# Fitting a minibinder to an ASCH domain-containing protein

A site made largely of loops poses a particular chemical problem. Backbone groups not tied up in secondary structure need hydrogen-bond partners, and a binder must replace the water it strips from them. On this target, an ASCH domain-containing protein from Lentilactobacillus, such groups lie among charged side chains, aromatic rings and prolines, so polar and nonpolar surfaces must be matched together.

Target sequence: MKALSIKEPYAWDIITGDKTEEFRTWQPGNVSTFLMVSAGTPSPVDFGLGLPNGFALAVINIGHVEKPKPDGPYAWSVTVKDLVQPFSVKGRLKFYDVDDSKIKVQPELTKSLLAYRQNEDAREADLFIRRYADPLTQIGYSQMPKKYQKILDQTGNWNAVAEAWVESARKSG

Starting binder, 66 residues: MSEERREALREVAEKSTALTEAERSEIRDLLADGDPEAAWEEVVQSTPGNPDAEDQDPTLKKLFRR

This is the structural model for those sequences.
């Protein structure tokens, strides 16, 4: 299957449905379905906190492709076709091949995701949260720099972690 | 690529607060290597579809105006 690496938090926003368009300076050509892999490069601190990098997440459908601004990038309409059991992937630029034998689609998780999108508190959303989102958050925590893990361990507060990371990024330049 | 976009990319690489220092450094390296189209793609992949980042970052707002 063709795969594409997408940076966090934007890959997660596609999973949750908060993001329905992926922007690229190039067109997908004849590719209409791809395995979305979270980018191996850390996402921006403000948006990617606690999300794992370098993991296959879902099979994505490309729908409509437009160029909203004449000088801007292409907008690819994207939807989740299937959640997959996450696995580690070394990403490459543009489309690359991933062995189909590694891809295990999860229809019950995908059904639960649709319920989650309608109402996060619905009982039907619980499977997605417990079997998909929470394990990914644990991986993302393990990839987090120790100073931010420490803040989270001490406060139990993701907002405190995000504020500390934003402040550190501003000072570092 | 127009010189206007090239200059806007340099400003993003220098001053953008929506990008991390690692991302700004990658864009600077791509520009120094003479690959401004790759620098443009790197910005697009780092910020596209996030209107709050574009609206709050003058360097991104200037870049995407074109």
């Amino acid at each position: 299957m063709k795969a594409l690496s997408i940076k966090e938090p934007y890959a997660w926003d596609i999973i949750t449905g908060d993001k329905t368009e992926e922007f690229r300076t190039w067109q997908p050509g004849n590719v209409s379905t791809f395995l979305m892999v979270s980018a191996g490069t850390p996402s921006p601190v403000d948006f990617g906190l606690g999300l794992p990098n370098g993991f296959a997440l879902a099979v994505i459908n490309i729908g409509h492709v437009e160029k909203p601004k004449p000088d801007g990038p292409y907008a690819w309409s994207v939807t989740v076709k299937d959640l997959v059991q996450p696995f580690s992937v070394k990403g490459r630029l543009k489309f690359y091949d991933v062995d189909d034998s590694k891809i295990k689609v999860q229809p019950e998780l995908t059904k639960s995701l649709l319920a989650y999108r309608q109402n996060e508190d619905a009982r039907e959303a619980d499977l997605f949260i417990r079997r998909y989102a929470d394990p990914l958050t644990q991986i993302g925590y393990s990839q987090m720099p120790k100073k931010y893990q420490k803040i989270l361990d001490q406060t139990g507060n993701w907002n405190a972690v995000a504020e500390a990371w934003v402040e550190s990024a501003r000072k570092s330049g | 690529m127009s010189e206007e976009r090239r200059e806007a990319l340099r400003e993003v690489a220098e001053k953008s607060t929506a990008l991390t220092e690692a991302e700004r450094s990658e864009i600077r390296d791509l520009l120094a290597d003479g690959d401004p189209e790759a620098a443009w793609e790197e910005v697009v992949q780092s910020t596209p579809g996030n209107p709050d980042a574009e609206d709050q970052d003058p360097t991104l707002k200037k870049l995407f105006r074109r």

Nothing here is measured experimentally; all structures and binding effects are computational predictions.

In the starting model, the binder's third helix supplies most of the interface, meeting the target's K7, Y10, the stretch from F23 to W26, and a loop containing P73. Each candidate is made from the best design so far, called the incumbent, and compared with it. Substitutions are always in the binder.

## 1. W to F at position 40 and Q to S at position 45

The candidate bearing W to F at position 40 and Q to S at position 45 is predicted to bind far more weakly than the starting design, which remains the incumbent. Both positions lie in helix 3, where W40 rests against the target's T25, G72 and P73, and Q45 against its R24. The candidate cannot be placed reliably on the target. Shrinking both side chains plausibly removes supporting surface, but their effects cannot be separated.

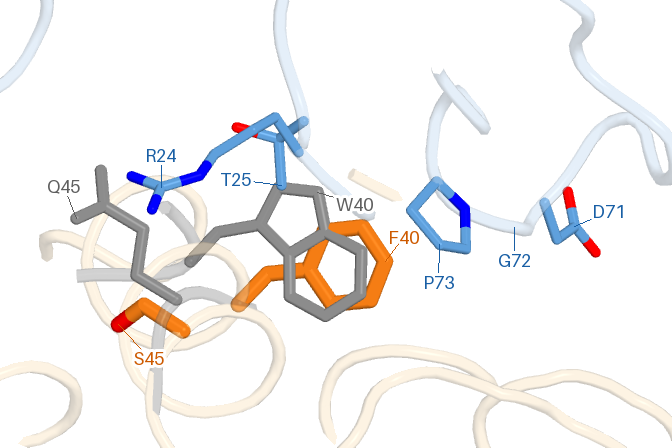
W to F at position 40 and Q to S at position 45 are shown with target R24, T25 and D71 to P73, with old side chains gray, new ones orange and target residues blue. The close-ups each come from a single predicted structure, whose polar contacts are dashed; a bond that most other predictions lack is treated as absent in the text.

## 2. V to A at position 44

Under V to A at position 44, the predicted interface becomes weaker, and the substitution is dropped. V44, in helix 3, fits against the target's F23, R24, T25 and P73, whereas alanine reaches only R24 and P73. The binder's S46 also loses its hydrogen bond to target K7. Binder A22 and E23 gain contacts with target P44 and Y10, respectively, but these apparently cannot replace valine's branched nonpolar surface.

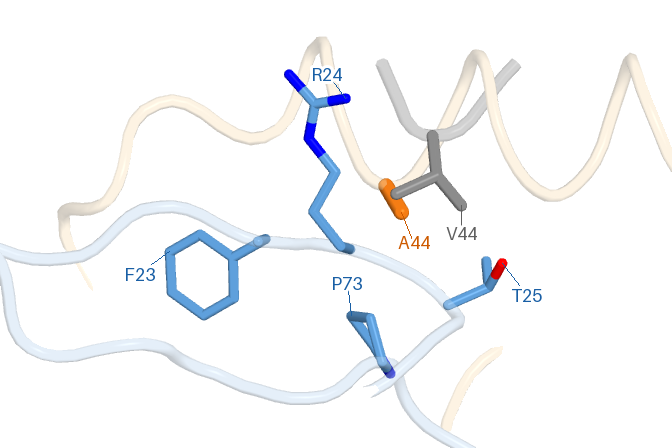
V to A at position 44 is shown with target F23, R24, T25 and P73.

## 3. P to S at position 48 and R to Y at position 66

If the binder is edited by P to S at position 48 and R to Y at position 66, it is expected to bind less strongly, so neither is kept. P48, in the loop after helix 3, makes a backbone hydrogen bond with target K19, while the terminal R66 only grazes target D71. The candidate has no dependable modelled arrangement, leaving both the cause and the responsible substitution unresolved.

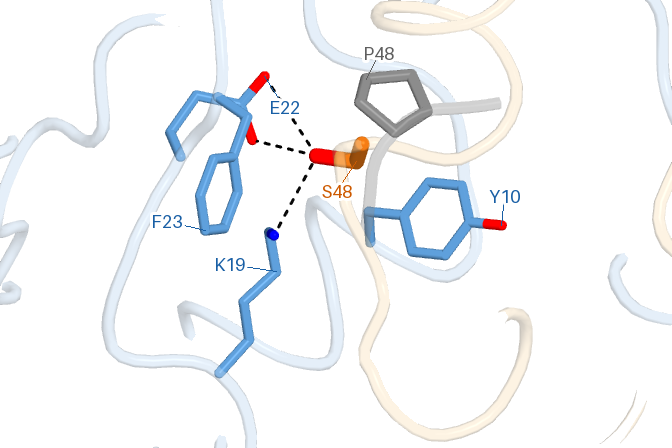
P to S at position 48 is shown with target Y10, K19, E22 and F23.

## 4. S to A at position 25 and P to G at position 48

With S to A at position 25 and P to G at position 48, the candidate outperforms the incumbent in predicted binding and replaces it. Position 25, in helix 2, has no lasting target contact before or after. G48 retains the backbone hydrogen bond to target K19, and the neighboring binder residue T47 gains one to target Y10. Glycine may let the loop settle more closely, and alanine may stabilize its helix; neither can be credited alone.

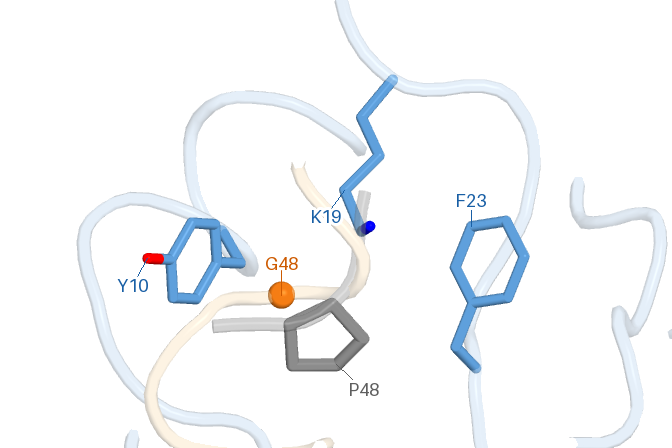
P to G at position 48 is shown with target Y10, K19 and F23.

## 5. R to L at position 5

Engineered into the incumbent, R to L at position 5 leaves predicted binding about the same and is not adopted. R5 extends from helix 1 to lie against target D71 and hydrogen-bond to its backbone. Leucine makes no persistent target contact. The arginine's interaction therefore seems dispensable here: a visible hydrogen bond need not contribute much, since its partners can also bond to water.

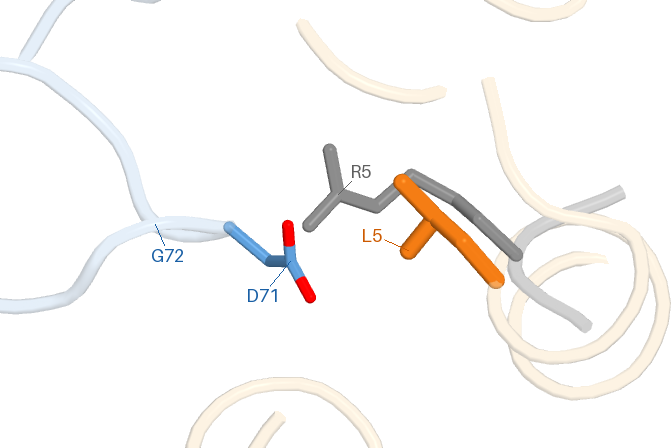
R to L at position 5 is shown with target D71 and G72.

## 6. V to A at position 44 in the updated incumbent

For this binder, V to A at position 44 greatly hinders predicted binding, and valine stays. In the incumbent, V44 contacts the target's F23, T25 and P73; with alanine, no trustworthy placement emerges. The same substitution thus loses in both backgrounds, suggesting that valine fills a space between the target's strand and loop that a single methyl group cannot.

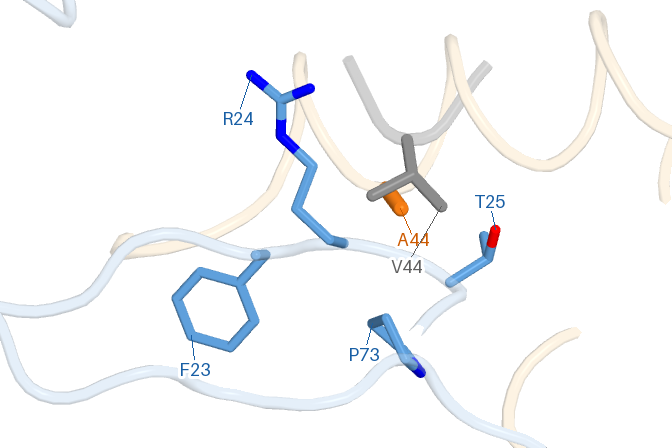
V to A at position 44 is shown with target F23, R24, T25 and P73.

## 7. R to Q at position 24

The variant with R to Q at position 24 is assessed next, and its predicted binding is on par with that of the incumbent, which is retained. This is the binder's R24, in helix 2, distinct from the target's R24. Neither arginine nor glutamine engages the target consistently, which probably explains why removing the charge matters so little.

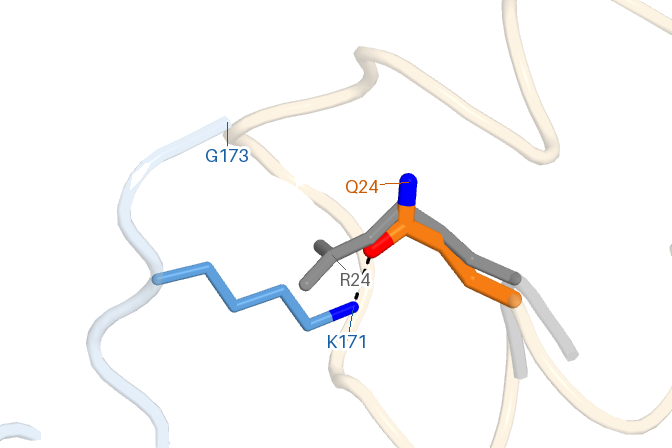
R to Q at position 24 is shown with target K171 and G173.

## 8. Q to Y at position 45

Under Q to Y at position 45, the modelled interface becomes much weaker, and glutamine is kept. Both side chains lie against the target's K7 and R24, but the surroundings change. Although binder V44 gains contact with target R24, binder E41 loses its hydrogen bond to the target's T25 backbone, E42 its salt bridge to target K7, and S46 its backbone hydrogen bond to target Y10. The bulky ring probably shifts helix 3 away from these polar partners.

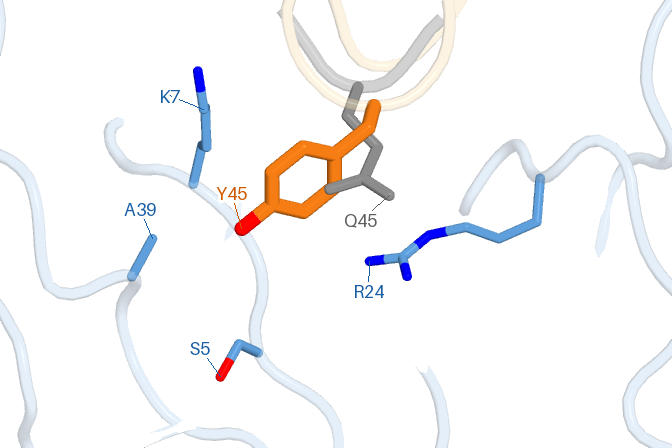
Q to Y at position 45 is shown with target S5, K7, R24 and A39.

## 9. E to Q at position 41

Given E to Q at position 41, the binder is expected to bind far less strongly, so the incumbent stands. E41, in helix 3, hydrogen-bonds to target W26 and to both the side chain and backbone of target T25. Glutamine keeps the T25 bonds and touches target R24, but loses W26. Because the shapes are nearly identical, the likely cause is the change from carboxylate to amide, which removes an acceptor and the negative charge beside that arginine.

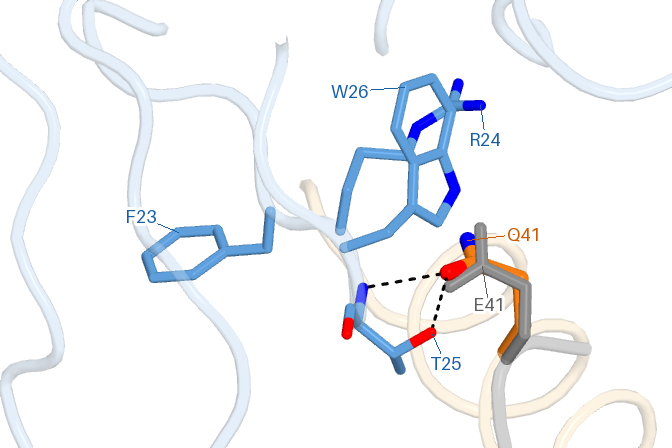
E to Q at position 41 is shown with target F23, R24, T25 and W26.

## 10. F to Y at position 64

The binder bearing F to Y at position 64 surpasses the incumbent in predicted binding and takes its place. In the outgoing model, F64 of helix 4 engages the target through a backbone hydrogen bond to K69. Y64 instead lies against the target's G72 and P73, and binder R66 gains contact with target D71. The gain may reflect better seating of the ring on this loop; no hydrogen bond from the new hydroxyl is evident.

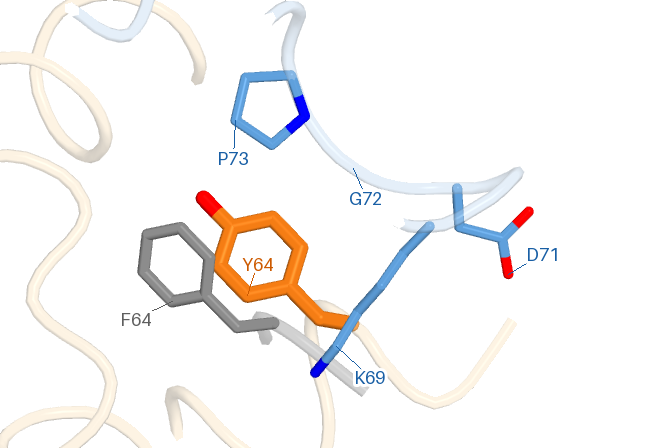
F to Y at position 64 is shown with target K69, D71, G72 and P73.

## 11. T to N at position 47

Introduced into the new incumbent, T to N at position 47 loosens predicted binding and is discarded. T47, at the end of helix 3, only brushes target Y10 in this model, while N47 forms a backbone hydrogen bond to it. Binder V44 and P51 also gain contacts, with target R24 and F23, respectively. However, binder E41 loses its hydrogen bond to target W26 and a salt bridge the incumbent makes to target R24, and binder Q45 leaves target K7. These losses appear to outweigh the gains.

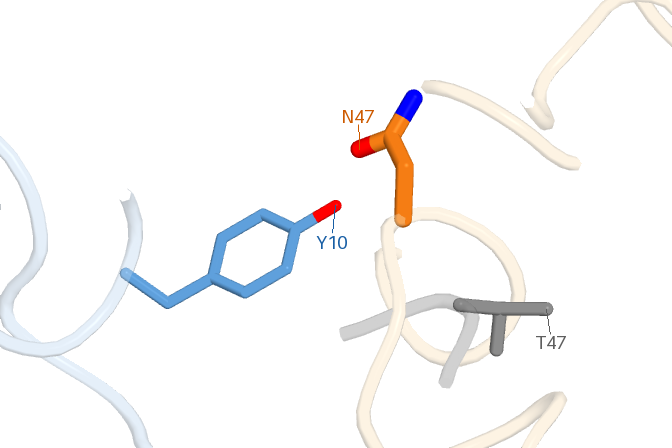
T to N at position 47 is shown with target Y10.

## 12. R to N at position 5

For this binder, R to N at position 5 is strongly detrimental to predicted binding, and arginine remains. The hydrogen bond to the target's D71 backbone disappears, as does binder Y64's contact with target G72. Yet leucine also gives up D71, without penalty in an earlier background, so that loss is an insufficient explanation. Asparagine favors helices much less than arginine or leucine and may unsettle helix 1.

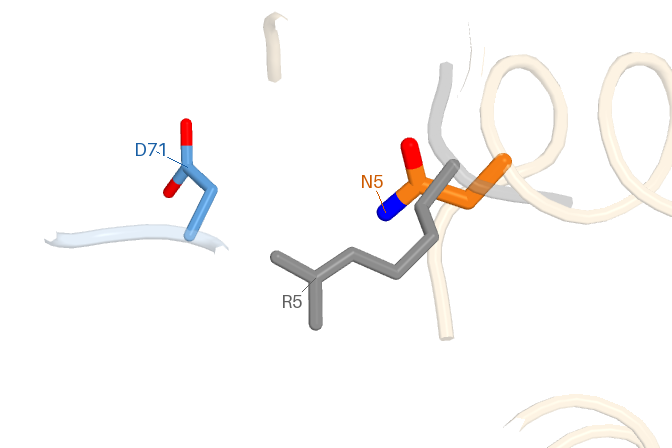
R to N at position 5 is shown with target D71.

## 13. W to F at position 40 and E to D at position 41

This candidate combines W to F at position 40 with E to D at position 41, and its computed binding is weaker than the incumbent's; neither is carried forward. F40 still meets target T25 but no longer spans to G72 and P73. D41 preserves the hydrogen bonds to target T25 and W26 but loses the salt bridge to target R24. Binder R5 gains a salt bridge to target D71. Both replacements shorten a side chain's reach, and either or both could account for the decline.

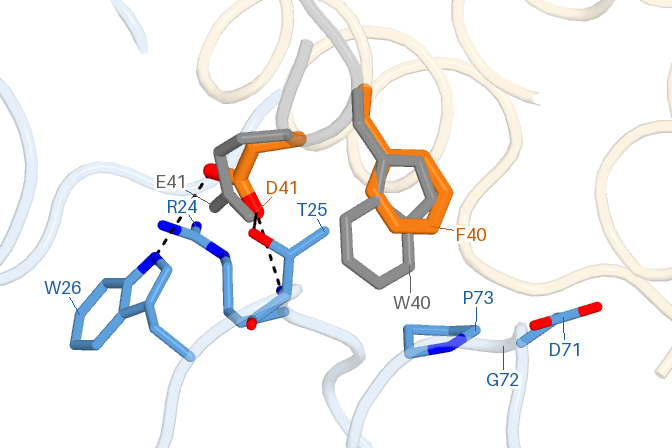
W to F at position 40 and E to D at position 41 are shown with target R24 to W26 and D71 to P73.

## 14. E to D at position 42

With E to D at position 42, the interface is predicted to weaken, so glutamate stays. Both acids form a salt bridge from helix 3 to target K7, and the contacts do not explain the difference. Aspartate's shorter reach or lower helix propensity may be responsible.

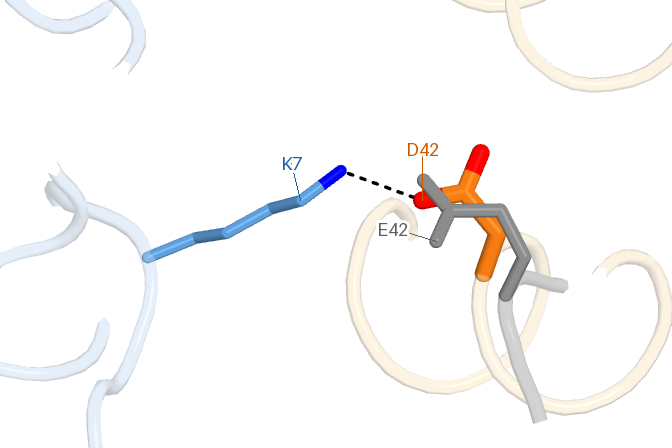
E to D at position 42 is shown with target K7.

## 15. T to D at position 47

If edited by T to D at position 47, the binder is expected to bind much less strongly, and the incumbent is unchanged. Where threonine skims target Y10, aspartate lies against it and forms a salt bridge with target K19, but also approaches the like-charged target D13. Binder E23, E26 and V44 gain contacts with target Y10, K7 and R24, respectively. As with asparagine, binder E41 loses target R24 and W26, and binder Q45 loses target K7. Both substitutions seem to disturb helix 3, with charge repulsion perhaps adding to the cost here.

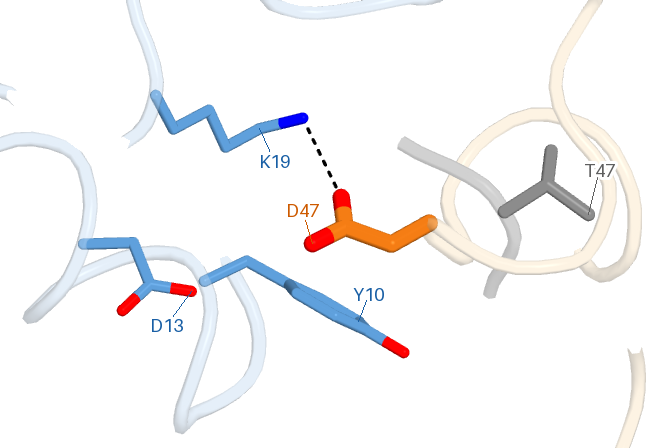
T to D at position 47 is shown with target Y10, D13 and K19, with the old binder laid onto the new pose.

## 16. D to Y at position 52

The candidate bearing D to Y at position 52 outperforms the incumbent in predicted binding and succeeds it. D52, in the loop following helix 3, has no sustained target contact. Y52 nestles among the target's F23, P68, K69, G72 and P73 and hydrogen-bonds to the P73 backbone. Binder R5 gains a salt bridge to target D71 and binder V44 meets target R24, while binder E54 loses its salt bridge to target K69. Tyrosine probably suits this spot because it covers nonpolar surface while also satisfying a backbone group.

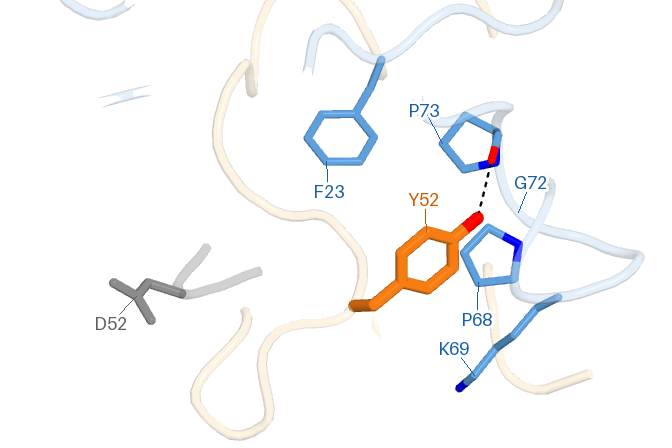
D to Y at position 52 is shown with target F23, P68, K69, G72 and P73, with the old binder laid onto the new pose.

## The resulting design

The best design carries S to A at position 25, P to G at position 48, D to Y at position 52 and F to Y at position 64. Its interface is modelled with confidence, and its predicted binding is far stronger than that of the starting design.

Final sequence: MSEERREALREVAEKSTALTEAERAEIRDLLADGDPEAAWEEVVQSTGGNPYAEDQDPTLKKLYRR

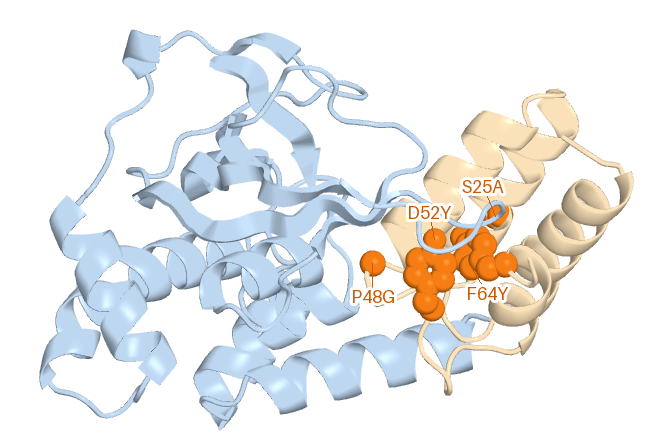
The whole final complex is shown with the target pale blue, the binder pale orange and side chains that differ from the start as orange spheres.

## What this target wants from a binder

The predictions favor an interface carried by helix 3. Binder V44 supplies branched nonpolar surface between target F23 and P73. E41 offers a carboxylate to target R24, T25 and W26, and E42 pairs with target K7, where glutamate fares better than aspartate. W40 spans from target T25 to P73, although its replacement is tested only alongside other substitutions.

Around this core, the models favor tyrosines at binder positions 52 and 64, against the target's G72 and P73. Binder S46 and G48 hold backbone hydrogen bonds to target Y10 and K19, respectively, with glycine's benefit seen only together with A25. Position 5 appears to accept arginine or leucine, both good helix formers.

The predictions disfavor shrinking position 44, neutralizing position 41, crowding position 45 with tyrosine, and placing asparagine at position 5 or asparagine or aspartate at position 47. They favor added contacts that leave the polar network of helix 3 intact.